Mutating an antibody Fv against an IS630 transposase-related protein

Our target was the IS630 transposase-related protein from [Leptolyngbya] sp. PCC 7376.

Target sequence, possibly a single domain: MTGEEESSILPKAYSLDLRQKIVDAYERGGVSQSSLARQFGVAKSFVQKLLDQKRLTGSIAPKKRANKHLPN

Starting Fv, with heavy chain (HC) and light chain (LC) each numbered sequentially: VH: QVQLVQSGAEVKKPGSSVKVSCKAFGGSISNYVLSWVRQAPGQGLEWMGRINPRYGTTNYAQKFQGRVTLIADKSTNTAYMELSSLRSEDTAVYYCAGADIRGRSLNFGIWGQGTMVTVSS VL: DIQMTQSPSSLSASVGDRVTITCRASQGIDDDLAWYQQKPEKAPKSLIYAASSLQSGVPSRFSGSGSGTDFTLTISSLQPEDFATYYCQQYDSDPPTFGGGTKVEIK

Co-folded model of the target and the binder:
Amino acid sequence: MTGEEESSILPKAYSLDLRQKIVDAYERGGVSQSSLARQFGVAKSFVQKLLDQKRLTGSIAPKKRANKHLPN
Amino acid sequence: QVQLVQSGAEVKKPGSSVKVSCKAFGGSISNYVLSWVRQAPGQGLEWMGRINPRYGTTNYAQKFQGRVTLIADKSTNTAYMELSSLRSEDTAVYYCAGADIRGRSLNFGIWGQGTMVTVSS
Amino acid sequence: DIQMTQSPSSLSASVGDRVTITCRASQGIDDDLAWYQQKPEKAPKSLIYAASSLQSGVPSRFSGSGSGTDFTLTISSLQPEDFATYYCQQYDSDPPTFGGGTKVEIK
């Protein structure tokens, strides 16, 4: 259903293996984020957020979904 | 922040080879995909190929396949472009340009100052 | 190869004018388009990446727009230091390719 894809930084919990393959392909160069999205069948926004996560935190691991655990 | 500094101008005879260097200062060449782009006098920009020093991978424009060789030496933080079998049509300014692989896009964010290569009889 | 058609090839304008340069890709390139400025006898300088993102240190009078095949570089108020040739470049697909350039002359 179309309503589930929009709401979070990484709306699907894609595997670590897929994430690593996307990051490795980007870091080799010569492919755009748009091309990687097409190649791997994911949204461009997912590729962008994954690469931002790697750059800012050093991690590519899936994050917990927003509002899954409300602390108060 | 990162600077690319290229070797000096060269005058070459047809049939010879040229090797242009591109040394990085203020950062590692391993953080970039380094492309070579040339510009004939009064003409536009032409991509020749690229090297990723981190992985040692190269990609060449079909026009230059077999004549161009790109090398990266991480220990000296220097990339090289060698073009063989020179012709008068190869007279151009040759630029190295870097795309930061850690960044948000693969645009050429940093450029060397250019190296004039003149091929004449 | 993706061909990049840039227009006009040259233009003359006065200081303070709004200048628009267009770039058309022969196939869709999403937003994987950059604009460069090149002054005589100097290396190109990155202005815009991802079609509309301003490179750090570039004056806000420069802006880019478009996606897919049609792209525009706008200089909102031309300054004397903007005399240069401007190039678009796609980086969606190999080989990366450049437009033919637009020479901007200040009257």

Every structure and binding outcome here is a computational prediction, and none was measured.

The first mutant combined HC N52R with LC D92Y. Neither old residue had assignable contacts, because the starting antibody could not be placed reliably on the target. The result was a large predicted gain, and this became the template for further mutations. HC R52 formed a salt bridge with target E27, hydrogen-bonded to its backbone and lay against R28. LC Y92 bonded through its backbone to target S32, rested on S34 and S35, and hydrogen-bonded to R38. Together they plausibly anchored both chains on one stretch of the target.

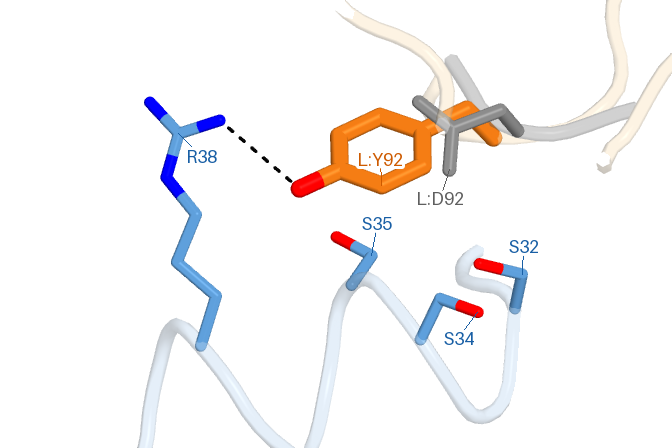
LC D92Y with target S32, S34, S35 and R38; in close-ups the old side chain is gray, the new one orange and the target's residues blue. These views use one predicted model apiece and draw its polar contacts as dashes; the description keeps to bonds found in a majority of the models.

Next came HC R50Y and HC S105T. The arginine had hydrogen-bonded to the backbone of target R28 and touched G29, while the serine had no lasting partner. This mutant outperformed the template in silico and replaced it. HC Y50 bonded to the backbones of target R28 and G30 and covered G29 and G30, and HC L106 gained contact with target V31. HC T105 stayed unengaged. A flat ring probably suits this exposed glycine loop, though neither mutation was tried alone.

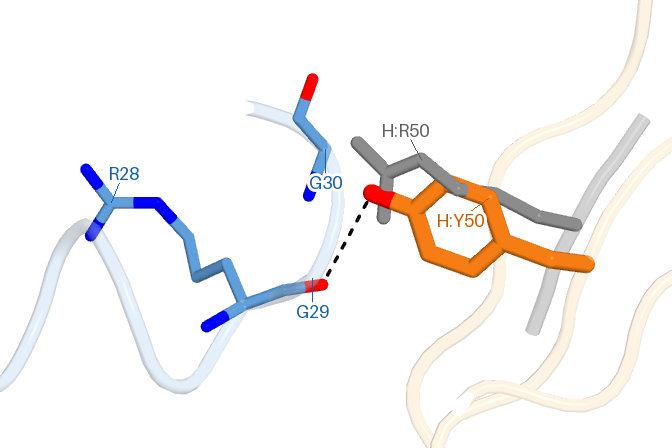
HC R50Y with target R28, G29 and G30.

HC V33T and HC Y50L changed a valine resting on target G29 and that new tyrosine. The predicted loss was large. Neither replacement held steady contact with the target. HC R52 shifted toward target R28 and G29, and both it and HC Y55 lost their bonds to target E27. Losing hold of the glycine loop apparently disturbed the neighbors too.

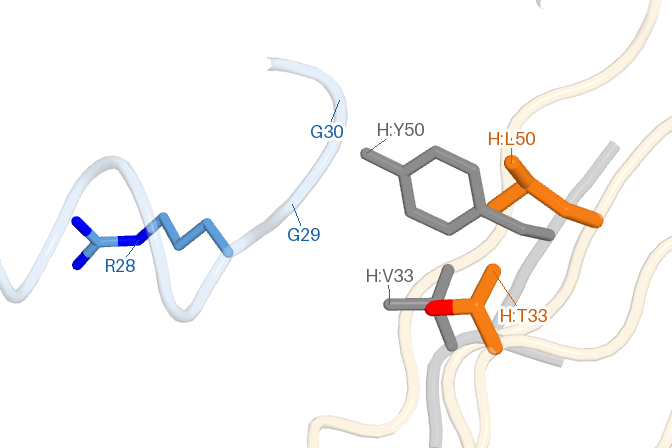
HC Y50L and HC V33T with target R28, G29 and G30.

LC Y91L and LC Y92E replaced adjacent tyrosines, the first only grazing target S32, the second engaging S32, S34 and S35. The pair was predicted to weaken binding greatly, and no dependable complex emerged. Removing two rings may have deprived CDR-L3 of both internal support and contact surface.

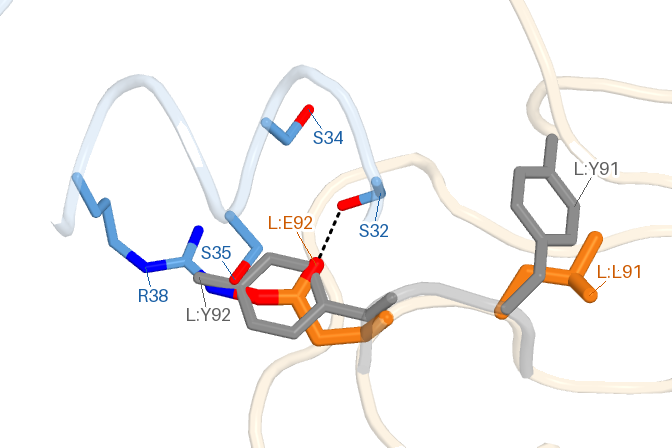
LC Y92E and LC Y91L with target S32, S34, S35 and R38.

HC V33F enlarged the valine on target G29, while HC Y55E replaced a tyrosine that leaned on and hydrogen-bonded to target E27. This mutant underperformed badly in silico. HC F33 still touched target G29, but HC E55 had no steady partner, HC R52 lost its salt bridge, and HC I101 lost its backbone bond to target Y26. Repulsion from target E27, crowding by the phenylalanine, or both could be responsible.

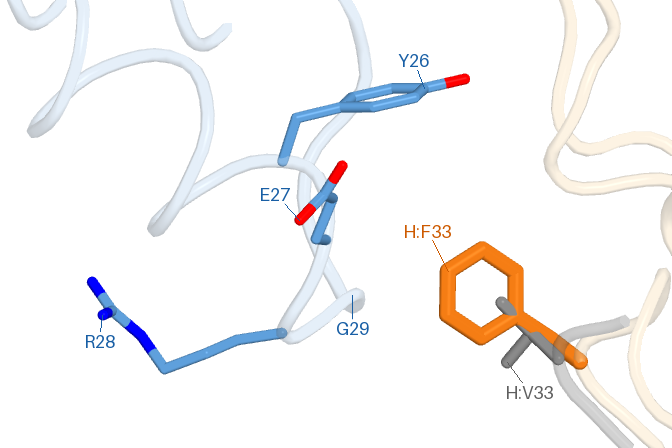
HC V33F with target Y26, E27, R28 and G29.

HC R102G was paired with LC D31R. The arginine had lain against target R55 and bonded to it through its own backbone, and the aspartate had formed a salt bridge with target K44. The combination was expected to reduce affinity sharply and gave no trustworthy placement. Glycine may have loosened CDR-H3, while the new arginine would put positive charge near a lysine.

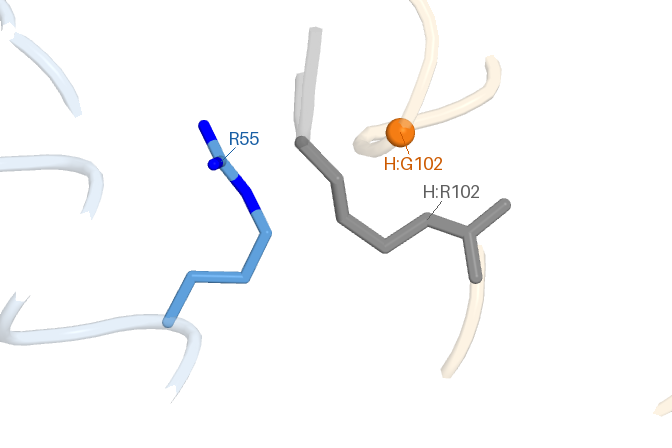
HC R102G with target R55.

HC Y50Q and LC Y92L exchanged the tyrosines lying on target R28 to G30 and on target S32, S34 and S35, respectively. They were predicted to be strongly deleterious, leaving the binding mode uncertain. Glutamine can hydrogen-bond and leucine can pack, but perhaps neither could do both jobs as tyrosine had.

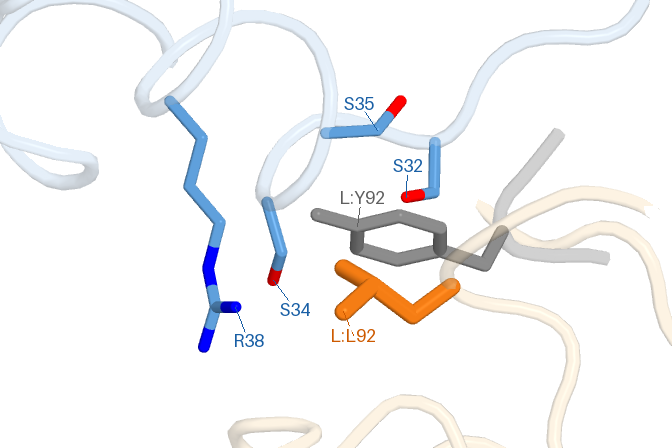
LC Y92L with target S32, S34, S35 and R38.

Within CDR-H3 came HC R104Q and HC L106I. The arginine had touched and hydrogen-bonded to target Q48 and formed a salt bridge with D52, and the leucine had nestled against target Y26 and V31. A large predicted loss followed, with no reliable structure to inspect. The missing charge could matter, as could isoleucine's branching close to the backbone.

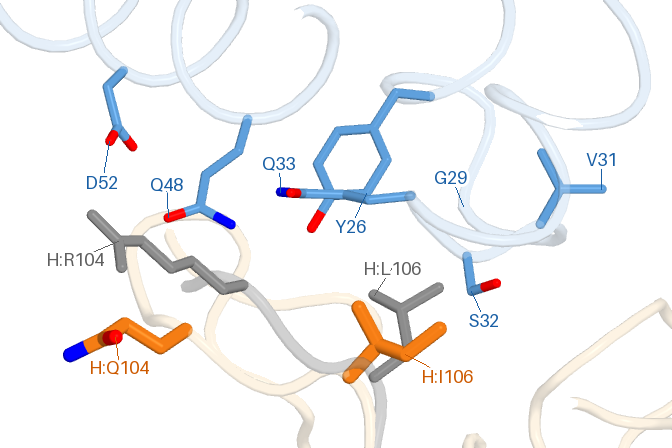
HC R104Q and HC L106I, overlaid on the template's pose, with target Y26, G29, V31, S32, Q33, Q48 and D52.

Then came LC D30L and LC S93N. The aspartate had hydrogen-bonded to target S34 and paired with the charge of K44, whereas the serine merely brushed target G30 and S35. The mutant was predicted to weaken binding substantially and could not be positioned with confidence. Leucine may be a poor match for that polar patch, although the asparagine could share the blame.

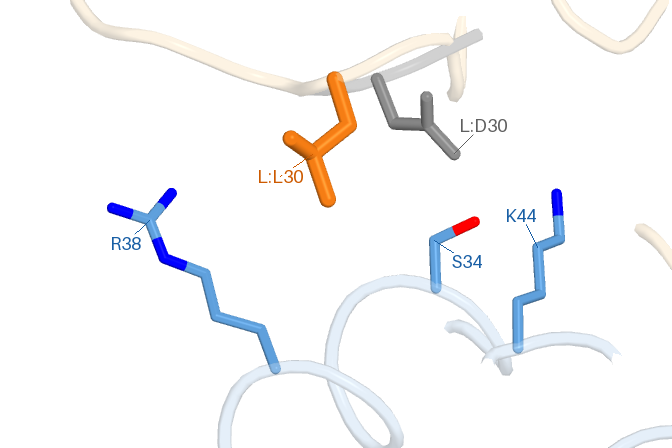
LC D30L with target S34, R38 and K44.

HC L106E and LC D32H altered the leucine on target Y26 and V31 and an aspartate hydrogen-bonded to target S32 and S34. The predicted loss was severe, and the contacts were unresolved. Burying glutamate against hydrophobic side chains is probably costly, and histidine may not have fitted beside the serines.

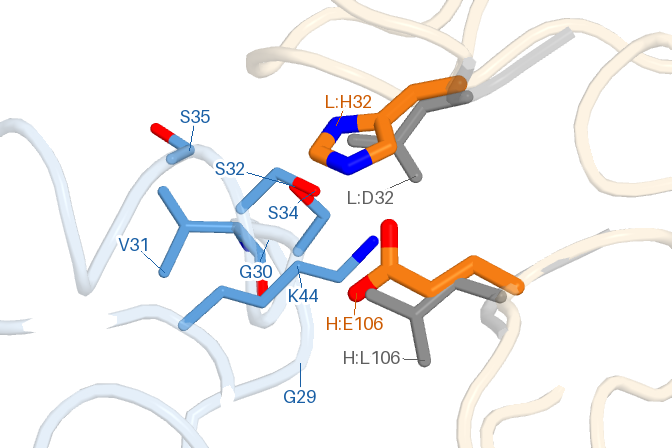
HC L106E and LC D32H, overlaid on the template's pose, with target G29, G30, V31, S32, S34, S35 and K44.

LC Y92S and LC D94Q changed the tyrosine on target S32, S34 and S35, and an aspartate bonded backbone to backbone with target G30. The pair was predicted to be roughly neutral, so the template stayed. LC S92 made backbone bonds to target S32 and S35 and a side-chain bond to S35. LC Q94 touched target G30 without the backbone bond. Serine's new hydrogen bonds may have offset the lost packing.

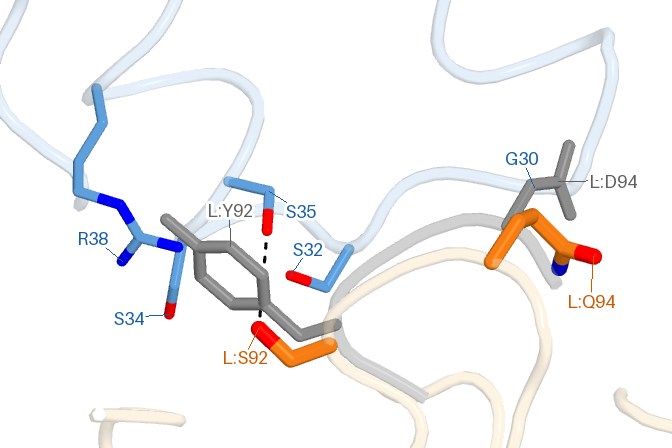
LC Y92S and LC D94Q with target G30, S32, S34, S35 and R38.

HC T57L and LC D94N replaced a threonine with no regular partner and that same aspartate on target G30. This mutant was predicted to strengthen binding and became the template. HC L57 now lay against target R28, while LC N94 kept the aspartate's contacts. Leucine plausibly added packing along the arginine's hydrocarbon stem, though removing the LC charge may also have helped.

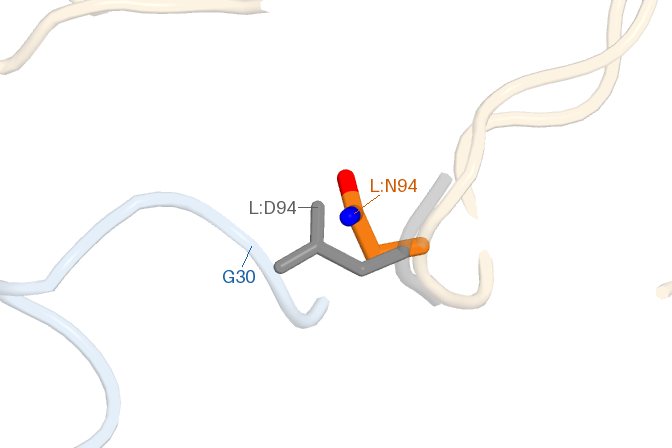
LC D94N with target G30.

HC R52N and LC Y92D restored two starting residues, where the arginine had held target E27 and R28 and the tyrosine target S32, S34, S35 and R38. The mutant underperformed by a wide margin in silico. HC N52 bonded to the target backbone but offered no salt bridge, and HC Y50 lost both its hydrogen bonds. LC D92 gained a salt bridge with target R38, which apparently could not make up for those losses and its own lost packing on target S34 and S35.

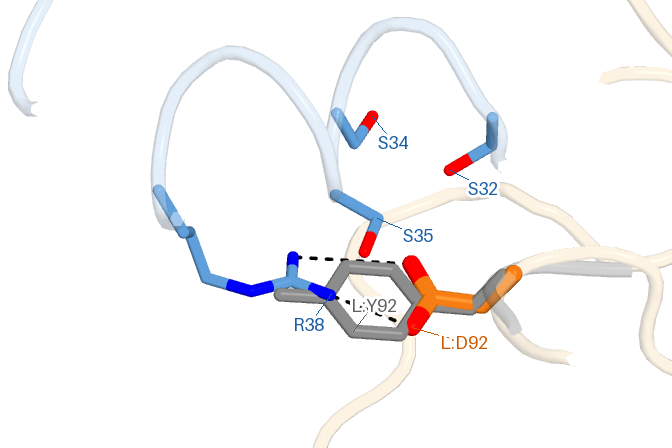
LC Y92D with target S32, S34, S35 and R38.

HC V33Q and HC Y55N put amides in place of the valine on target G29 and the tyrosine on target E27. They were expected to reduce affinity greatly. HC Q33 and HC N55 bonded to the backbones of target G30 and E27, respectively, but HC R52 left target E27 and R28 for the backbone of Y26. The new hydrogen bonds seemed a poor trade for packing and a salt bridge.

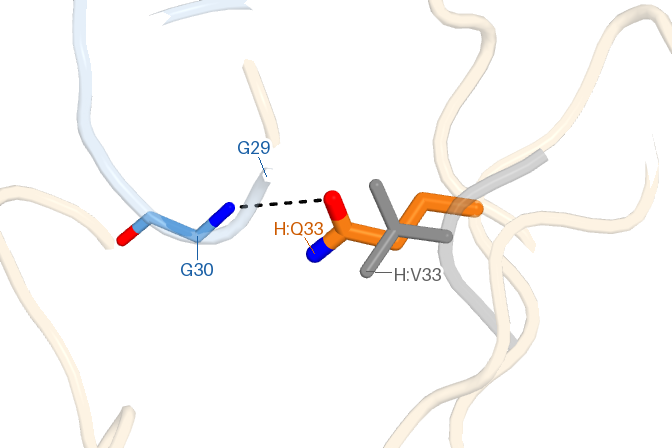
HC V33Q with target G29 and G30.

HC R104H and LC D30Y changed the arginine on target Q48 and D52, and an aspartate that in this template only rested on target S34. Predicted binding was essentially unchanged, and the template was kept. HC H104 touched and hydrogen-bonded to both of the arginine's partners, and LC Y30 still met target S34. Histidine's contacts could apparently stand in for the salt bridge.

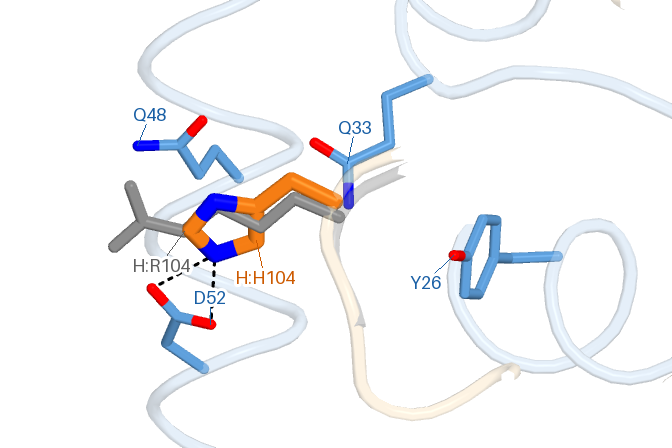
HC R104H with target Y26, Q33, Q48 and D52.

HC R52T with LC Y92D again replaced the arginine on target E27 and R28 and the tyrosine reaching from target S32 to R38. This brought a large predicted loss and no credible arrangement of the complex. Threonine, short and uncharged, presumably could not replace the salt bridge, but its effect was not separated from the aspartate's.

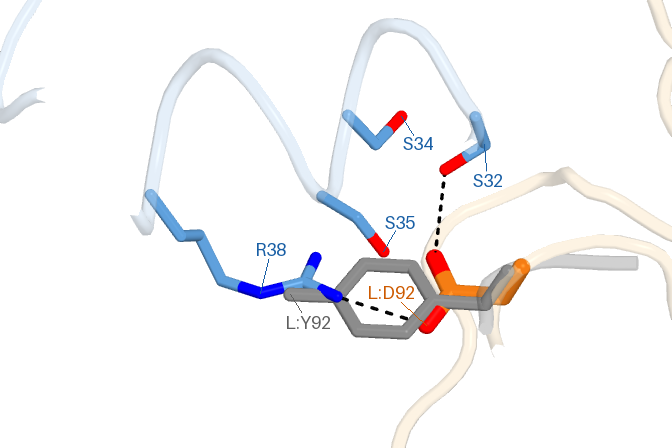
LC Y92D with target S32, S34, S35 and R38.

LC D32G and LC Y92T changed an aspartate hydrogen-bonded to target S32 and the tyrosine that shared that partner. The mutations were predicted to be highly deleterious, and the antibody's position was left in doubt. Since serine had been tolerated at LC 92, the missing ring seems an incomplete explanation. Threonine's branching or the lost aspartate may have mattered.

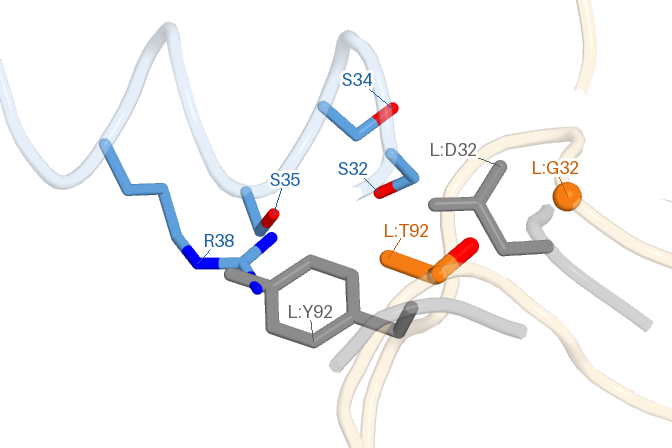
LC Y92T and LC D32G with target S32, S34, S35 and R38.

The best design overall carried HC R50Y, N52R, T57L and S105T with LC D92Y and D94N. It far outperformed the starting antibody in silico, with a confidently modelled interface.

Final sequence: VH: QVQLVQSGAEVKKPGSSVKVSCKAFGGSISNYVLSWVRQAPGQGLEWMGYIRPRYGLTNYAQKFQGRVTLIADKSTNTAYMELSSLRSEDTAVYYCAGADIRGRTLNFGIWGQGTMVTVSS VL: DIQMTQSPSSLSASVGDRVTITCRASQGIDDDLAWYQQKPEKAPKSLIYAASSLQSGVPSRFSGSGSGTDFTLTISSLQPEDFATYYCQQYYSNPPTFGGGTKVEIK

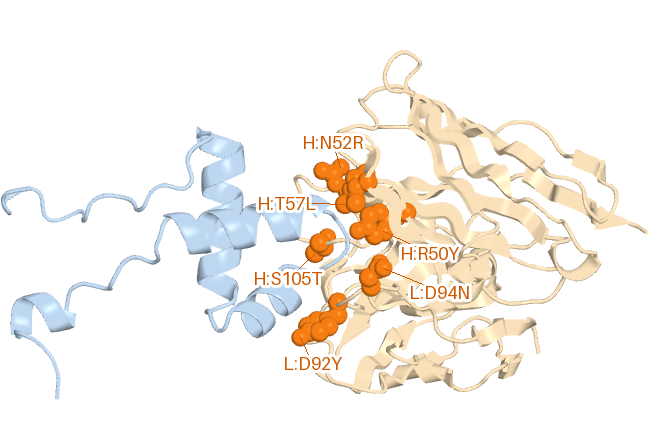
The whole final complex, with the target pale blue, the binder pale orange and side chains that differ from the start as orange spheres.

So what does this target want? The predictions favor a heavy chain gripping target Y26 to V31: arginine at HC 52 and tyrosine at HC 55 for target E27, tyrosine at HC 50 and valine at HC 33 over the glycines, and leucines at HC 57 for target R28 and HC 106 for target Y26 and V31. At HC 104, they favor arginine or histidine reaching target Q48 and D52.

On the light chain, they favor aspartates at LC 31 and 32 for target K44 and S32, tyrosine or possibly serine at LC 92 along the target's serines, and asparagine at LC 94 beside target G30. They argue against losing the salt bridge to target E27, uncovering the glycine loop, setting like charges together, or putting charge on the hydrophobic patch. Because the mutations always came in pairs, each single-position preference remains an inference.